# Designing a minibinder for 2-isopropylmalate synthase

An arginine on one of the target's helices has a busy neighborhood. In the starting model, two binder aspartates pair with its charge, a leucine leans against it, and a second arginine crowds in from the binder's side. It belongs to a 2-isopropylmalate synthase from Actinomycetes, represented here by what may be a single domain, and the binder is a helical protein of 93 residues.

Target sequence: MSELRIRTTILQEGPAASIRLTEAQVTELGGARNAPVTVTIGDRTARLRIGQMGGDSMVGLSKAARAELGVEYGEEVEAVIALDTAERSVELPPELAAALEEDPTAKAAFDALAPSKRKEMARSIAEAKAAETRQRRLEKALDQLRQRTAG

Starting binder: SEEERRDKLLDEFYEFIDENPEEVKKLVEEDPLAKEVYDLAQEVNALAAKVLFNIVYVDDKEEKKELRKMIKENRKLRKKLAKLVEKYIKQNN

Predicted structure:
């Protein structure tokens, strides 16, 4: 079981915070680009996930995660990061999964799609190289899902 | 539709930038309008990356208000970028 111990600063990425990881650190940790992880700071541990921002890997921290770990933006911490083998990776692009969780109408429409259509929609978003293209494909997917319930 | 046409234009534009880094570098060095387009494209792309990251991690009601503002700003810049790309293509045909 691989553990990564780093001294790092909690960065602000808009309202979300991050613990940025170098390519070497991601390689040392192992696992998928979106692997679930545990992060331990002091005596507190949170179940989190590796994410991507513009090709850079990092562990994102929601407000709840920051409270759970007892950290704030700008704080220098020593974090122990390990793959969370008890939790499987999400099959959907994380952005799509999060957006569907917040939109019950779109979620219902998505679940009603044939499995091949769900996979195709997810793949279209996931394979976009530019973040701008990925965002536009996410928006288009959500619009299409909402239109299915308008009729 | 106009939106679908501009969406396709931006898909092709970002693919071109990704696939032709040396030609893009030359164009940016030689043409002020190409530089303006490229700089805006990078700004829009950077903001999109930040939006996508925050979509995944933001779960607080008040923080979602800030995220919605970021999404609105990104959409405004995207529209500006599409128009600037169209201008560049017309002037360099």
């Amino acid at each position: 079981m691989s553990e990564l111990r780093i001294r790092t600063t909690i960065l602000q990425e808009g309202p979300a915070a991050s613990i940025r990881l170098t390519e070497a650190q991601v390689t040392e940790l192992g696992g998928a680009r979106n692997a679930p992880v545990t992060v331990t700071i002091g005596d507190r541990t949170a179940r989190l996930r590796i994410g991507q921002m513009g090709g850079d890997s990092m562990v994102g921290l929601s407000k709840a995660a920051r409270a759970e770990l007892g950290v704030e933006y700008g704080e220098e911490v020593e974090a122990v990061i390990a793959l969370d083998t008890a939790e499987r990776s999400v099959e959907l692009p994380p952005e799509l999964a999060a957006a569907l969780e917040e939109d019950p109408t779109a979620k219902a429409a998505f679940d009603a799609l044939a499995p091949s259509k769900r996979k195709e929609m997810a793949r279209s978003i996931a394979e976009a190289k530019a973040a701008e293209t990925r965002q536009r494909r996410l928006e288009k997917a959500l619009d299409q899902l909402r239109q299915r319930t308008a009729g | 539709s106009e939106e679908e046409r501009r969406d396709k234009l931006l898909d092709e534009f970002y693919e071109f930038i990704d696939e032709n880094p040396e030609e893009v570098k030359k164009l940016v060095e030689e043409d002020p309008l190409a530089k303006e387009v490229y700089d805006l494209a990078q700004e829009v792309n950077a903001l999109a990356a930040k939006v996508l990251f925050n979509i995944v991690y933001v779960d607080d009601k008040e923080e979602k208000k800030e995220l919605r503002k970021m999404i609105k700003e990104n959409r405004k810049l995207r529209k500006k970028l599409a128009k600037l790309v169209e201008k560049y293509i017309k002037q360099n045909n």

That arginine is the target's Arg136, close to Glu132, Gln135 and Glu139 on the same helix. The binder's first, third and fourth helices meet this face, and the third continues toward a patch of strands around the target's Met53. Every structure and every verdict on binding here comes from computation, with nothing measured.

Mutations always refer to the binder. Each mutant is built on the best design so far and compared with it.

## The third helix and its neighbors

Q: What does K50Y + F53H do?

A: Predicted binding is about unchanged. The binder's Phe53 spreads across the target's Glu13, Ala16, Ser18, Met53, Met58 and Gly60, whereas the smaller, more polar histidine reaches only the methionines. Tyr50 keeps the lysine's contact with target Met53 and trades Glu13 for Pro15. The contacts don't explain why the reduced packing goes unpunished. The starting design stays.

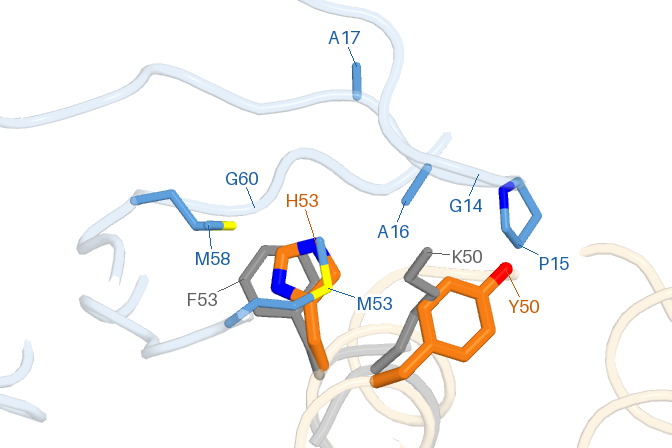
F53H and K50Y near the target's Pro15, Ala16, Met53 and Met58, with old side chains in gray, new ones in orange and target residues in blue. Dashes in these pictures mark polar contacts in a single prediction; the description keeps to bonds found in a majority of the models.

Q: How does V51I fare?

A: It makes no real difference to predicted binding and is set aside. Valine and isoleucine both rest against the target's Gln135, and the extra carbon finds no new partner.

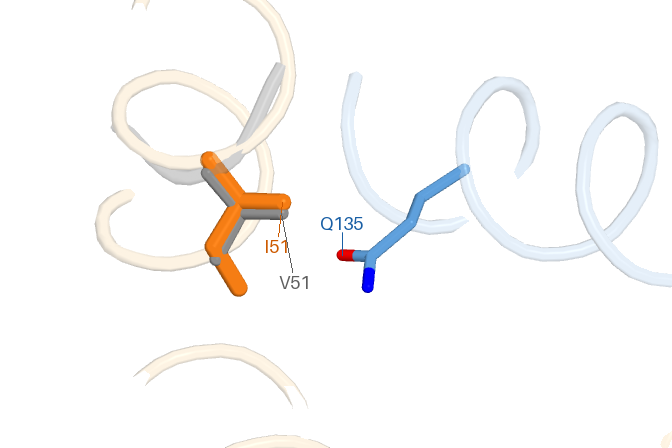
V51I beside the target's Gln135.

Q: What comes of Y14F + A48S?

A: The prediction stays level, so neither is kept. Without the tyrosine's hydroxyl, the binder's Phe14 still lies against the target's Ala130 and Glu132. Ser48 retains the alanine's packing on target Ala131, Glu132 and Gln135 and adds a hydrogen bond to Gln135, which may only repay the cost of taking a hydroxyl out of water.

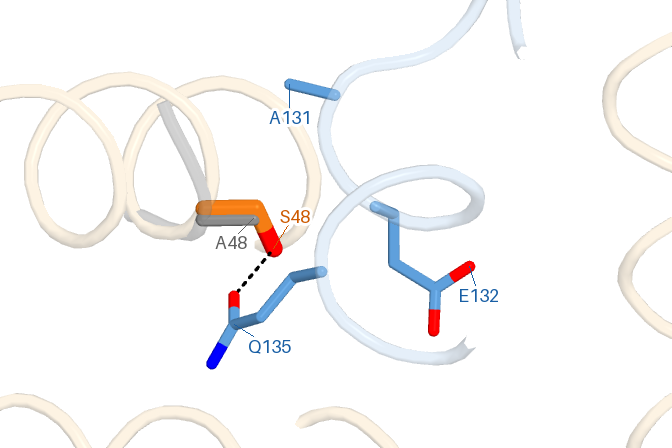
A48S among the target's Ala131, Glu132 and Gln135.

## Around the target's Glu132 and Arg136

Q: What is the effect of R78H?

A: Binding is predicted to hold steady, and the mutation is not adopted. The binder's Arg78 forms salt bridges with the target's Glu132 and Glu139 but sits near the like charge of Arg136. Histidine instead hydrogen-bonds to Glu132 and Arg136 while still touching both. Lost attraction and relieved repulsion may roughly cancel.

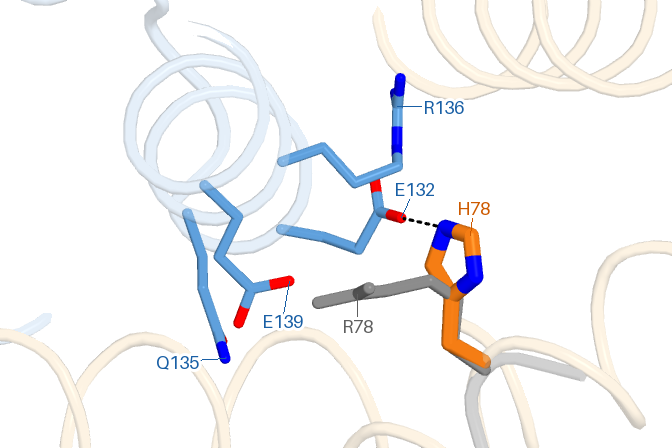
R78H with the target's Glu132, Gln135, Arg136 and Glu139.

Q: What happens with Y14H + D59E + E63Q?

A: There is neither a predicted gain nor a loss. The binder's His14 packs where the tyrosine did and adds a hydrogen bond to target Glu132. Across the interface, Glu59 gives up the aspartate's glancing contacts, and Gln63 loses the glutamate's packing on target Pro15 and Lys63 and its salt bridge to Arg66. The effects could offset one another or all be small. None is kept.

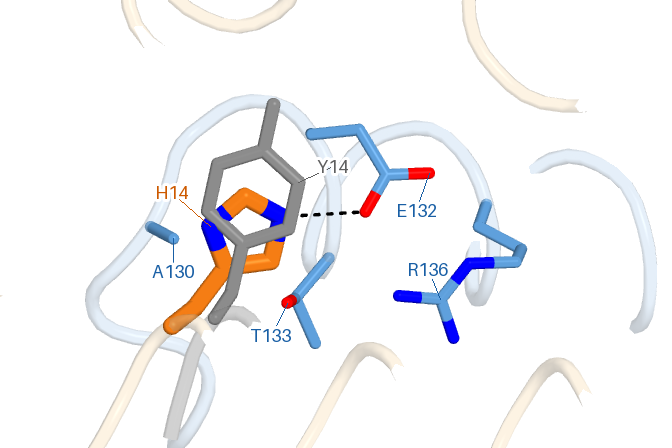
Y14H near the target's Ala130, Glu132, Thr133 and Arg136.

Q: How does R78L compare?

A: Again the prediction hardly moves, and Arg78 stays. Leucine lies against the target's Glu132 and Arg136 but can form no salt bridges. In this background, the arginine's charge seems to bring little net benefit.

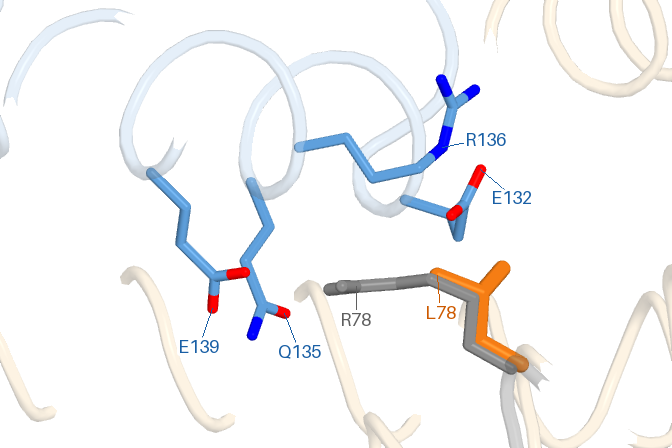
R78L facing the target's Glu132, Arg136 and Glu139.

Q: What does L10A do?

A: Predicted binding is much the same. The binder's Leu10 rests on the target's Arg136, while alanine only grazes that residue and Glu132. The leucine remains, though its contact appears to contribute little.

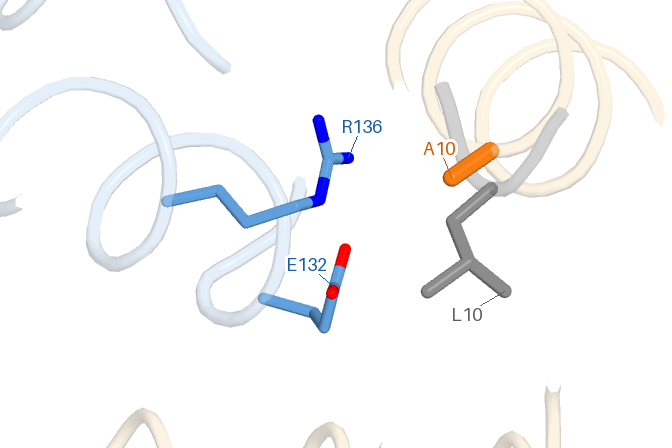
L10A opposite the target's Glu132 and Arg136.

Q: What about L10F + E63Q?

A: This pair also leaves the prediction where it was and is dropped. Despite its size, the binder's Phe10 only brushes the target's Glu132 and Arg136. Gln63 once more loses the glutamate's contacts, suggesting that the salt bridge to target Arg66 is dispensable.

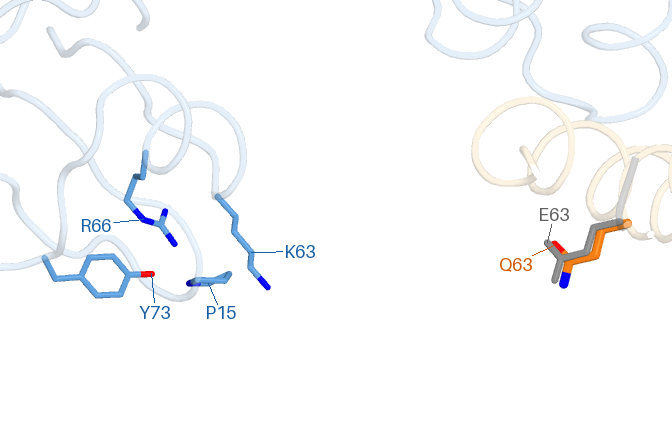
E63Q near the target's Pro15, Lys63, Arg66 and Tyr73.

Q: What is the result of N74Q?

A: It is a predicted gain. Asn74, on the binder's fourth helix, hydrogen-bonds to the target's Gln135. Glutamine carries the same amide one carbon farther out, keeping that bond, adding one to Glu132 and packing against Gln135. The extra reach probably lets a neutral group bridge both residues. This mutant becomes the best design so far.

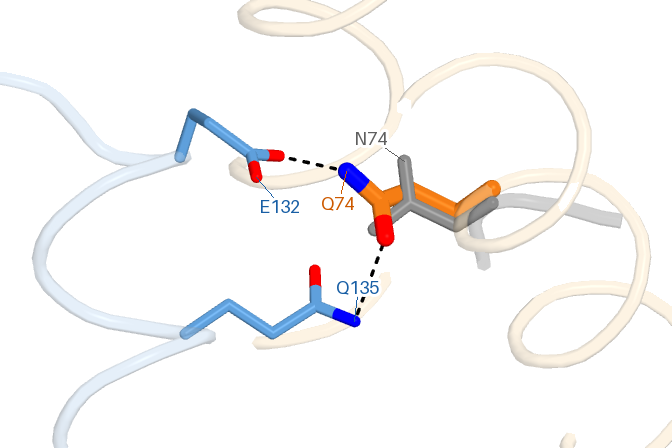
N74Q beside the target's Glu132 and Gln135.

## The strand patch and the charged rim

Q: How does L10F + F53V + E63Q fare?

A: The combination is predicted to weaken binding and is discarded. Of the phenylalanine's broad footprint on the target's strands, the binder's Val53 keeps only Met58. Phe10 rests on target Arg136, and Gln63 now touches Pro15 and Lys63 and hydrogen-bonds to the Pro15 backbone.

Since L10F + E63Q was neutral earlier, suspicion falls on F53V, although the background has changed. Histidine was tolerated there alongside K50Y, so a flat ring may matter more than the extent of contact.

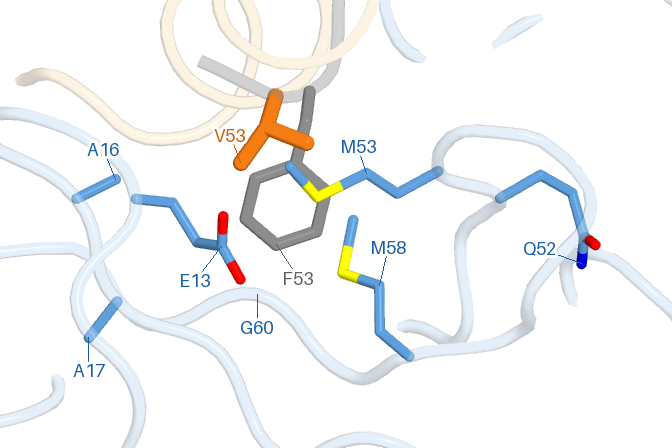
F53V against the target's Glu13, Ala16, Met53, Met58 and Gly60.

Q: What follows from I55V + K64E?

A: The result is a predicted loss, and both are left behind. The binder's Ile55 skims the target's Glu95, Ala98 and Leu138, while valine skims only Ala98. Glu64 loses the lysine's salt bridge to target Glu102 and has no lasting contact. Reversing a charge near an acidic partner is a plausible cause, but the two mutations aren't separated.

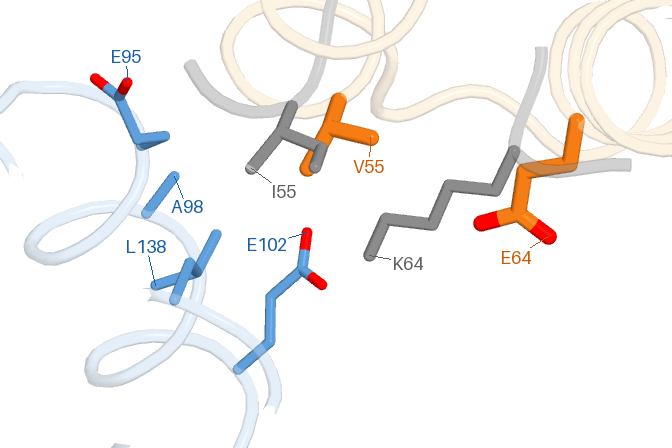
I55V and K64E near the target's Glu95, Ala98, Glu102 and Leu138.

Q: What does R78K do?

A: Binding is predicted to weaken, so Arg78 stays. Lysine keeps the salt bridge to the target's Glu132 and still touches Arg136, but no longer pairs with Glu139. Elsewhere, the binder's Asp7 loses its polar bonds to target Arg136, and Gln74 its packing on Gln135.

Histidine and leucine also lacked the Glu139 bridge without penalty, so that loss alone is a poor explanation. They were tried before N74Q, and the position may have become more sensitive since.

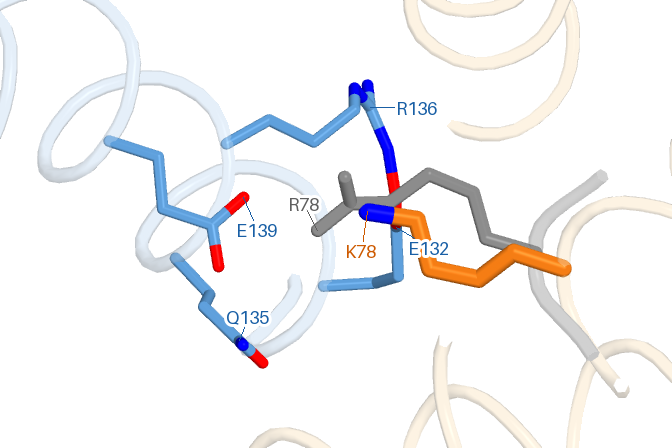
R78K with the target's Glu132, Gln135, Arg136 and Glu139.

Q: How does D11S + D59N turn out?

A: It brings a predicted loss and is not carried forward. In the best design so far, the binder's Asp11 pairs with the target's Arg136 and Arg137, whereas uncharged serine just grazes Thr133. Position 59 is marginal as either aspartate or asparagine. The missing salt bridges are the likelier cause, though D11S is never tried alone.

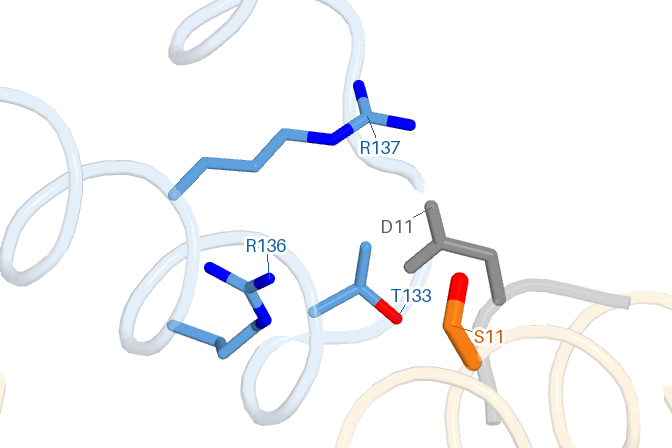
D11S near the target's Thr133, Arg136 and Arg137.

## Where the first and third helices meet the target

Q: What comes of L10F + D18M + N54Y?

A: Together they are predicted to strengthen binding. The binder's Phe10 takes over the leucine's place on target Arg136. Met18 exchanges the aspartate's salt bridge to target Lys129 for packing on Lys129 and Ala130, while the binder's Glu19 picks up the charge pairing. Tyr54 loses the asparagine's hydrogen bonds to the target backbone at Glu13 and Ala16 and makes no consistent contact.

Adding packing while preserving a salt bridge could explain the result, but no single mutation can be credited. All three enter the best design so far.

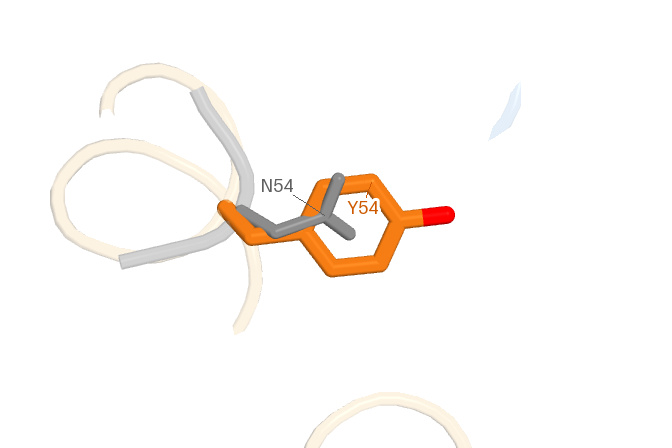
N54Y, with the old binder laid onto the new pose and no target residue close enough to draw.

Q: What is the effect of F10W + V51I?

A: This is a predicted gain, and both mutations are kept. The binder's Trp10 lies on target Arg136 and Ile51 on Gln135, the same partners as before. The binder's Val44, Asn45 and Gln74 gain contacts with target Glu132, while Asp7 lets go of Arg136.

Tryptophan's broad, electron-rich ring suits an arginine, and V51I alone was neutral earlier. That points toward Trp10, though Ile51 could behave differently in this background.

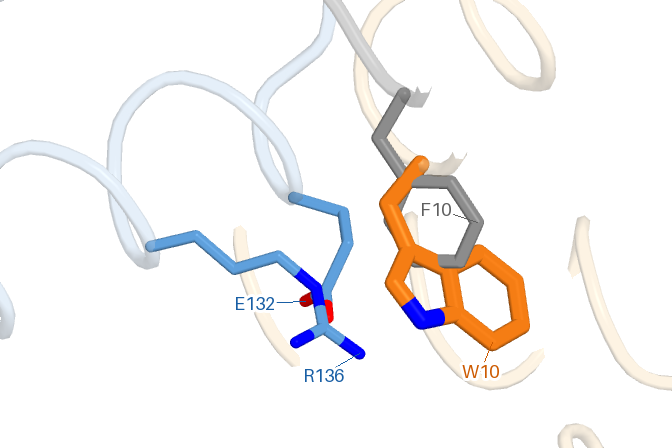
F10W beside the target's Glu132 and Arg136.

## Either side of the target's Gln135

Q: What happens with Q74E?

A: The predicted loss is large, and Gln74 stays. Glutamate has nearly the same shape, but the hydrogen bonds to the target's Glu132 and Gln135 disappear, and a negative charge now sits near Glu132 and Glu139. The binder's Val44 and Asn45 also lose their packing on target Glu132. Repulsion and the loss of a hydrogen-bond donor are the likely reasons.

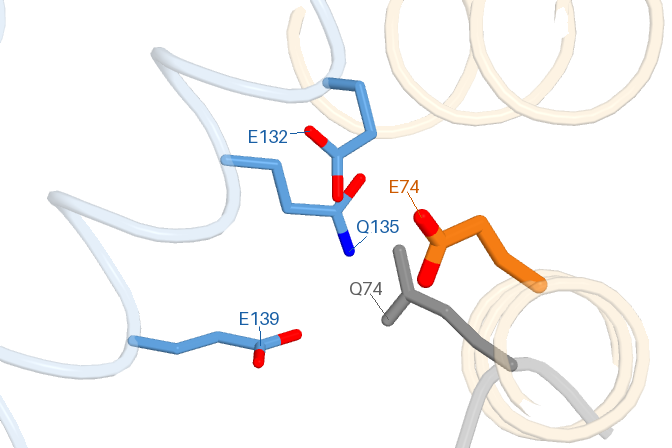
Q74E among the target's Glu132, Gln135 and Glu139.

Q: How does L52I fare?

A: It is predicted to weaken binding and is not retained. The binder's Leu52 nestles among the target's Glu95, Ala131, Arg134 and Gln135. Isoleucine has the same atoms but branches closer to the backbone, and it misses Arg134. This spot appears sensitive to shape.

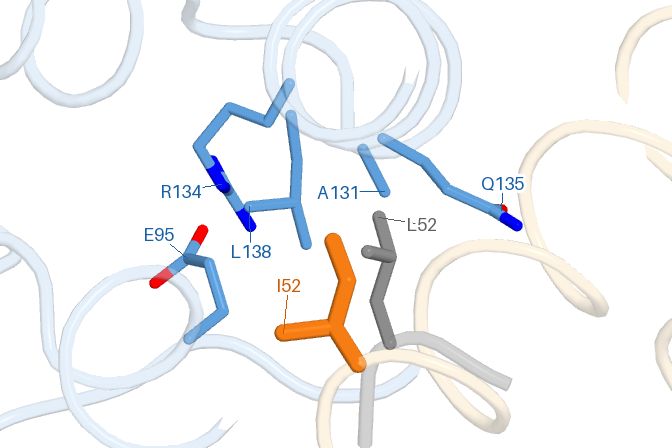
L52I among the target's Glu95, Ala131, Arg134, Gln135 and Leu138.

Q: What does L52F + R78P do?

A: It produces a large predicted loss and is rejected. The model cannot place the binder with confidence, so there are no reliable new contacts to read. Phenylalanine may be too bulky for Leu52's niche, and proline may disrupt the binder's fourth helix while removing Arg78's salt bridges. Either or both could be responsible.

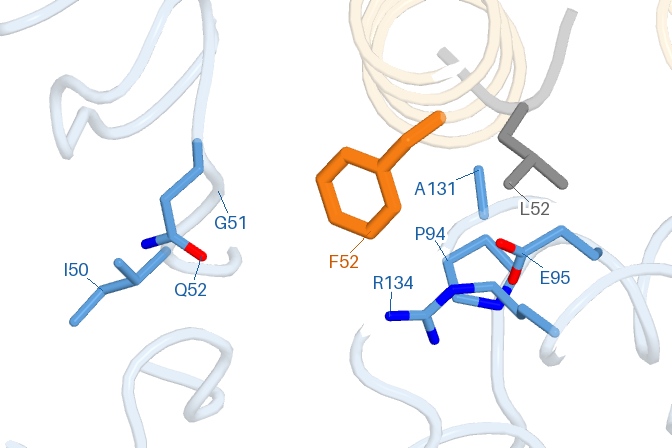
L52F with the target's Pro94, Glu95, Ala131 and Arg134.

## What this target wants

The best design overall comes from the F10W + V51I mutant and carries L10W + D18M + V51I + N54Y + N74Q relative to the start. It is predicted to bind far better than the starting design, and its interface is modelled with confidence.

Final binder: SEEERRDKLWDEFYEFIMENPEEVKKLVEEDPLAKEVYDLAQEVNALAAKILFYIVYVDDKEEKKELRKMIKEQRKLRKKLAKLVEKYIKQNN

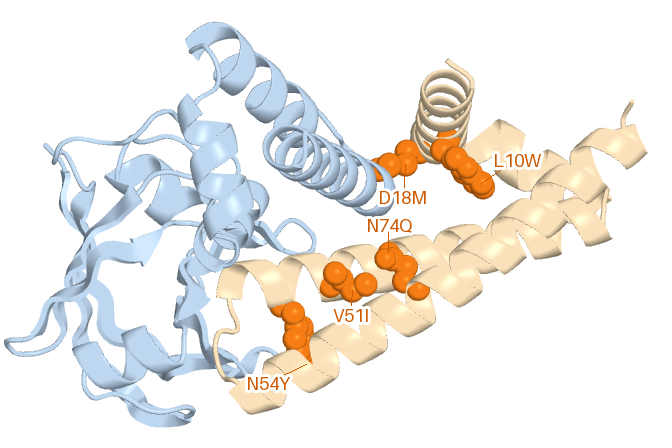
The final complex, with the target in pale blue, the binder in pale orange and side chains that differ from the start as orange spheres.

The predictions favor a close fit along the target's helix from Ala131 to Glu139. The clearest evidence is at binder position 74, where a neutral glutamine bridges the target's Glu132 and Gln135, and at position 52, where leucine suits the niche by target Arg134 better than isoleucine. In the later designs, arginine is preferred to lysine at binder position 78.

With less certainty, since these positions mostly changed in groups, the predictions favor binder Trp10 on target Arg136, Met18 against Lys129 and Ala130, and a ring at position 53 over the strands. They also support matching charges at the rim, with binder Asp11 near the target's arginines and Lys64 opposite Glu102. Ile51 and Tyr54, which touches target Pro15 in the final model, have no demonstrated benefit of their own, and binder positions 14, 48 and 63 look tolerant.

Above all, the predictions argue against an acid at binder position 74. They also discourage reshaping Leu52 and, more tentatively, shrinking Phe53 to valine, removing Asp11's charge, reversing Lys64's, or putting proline into the fourth helix.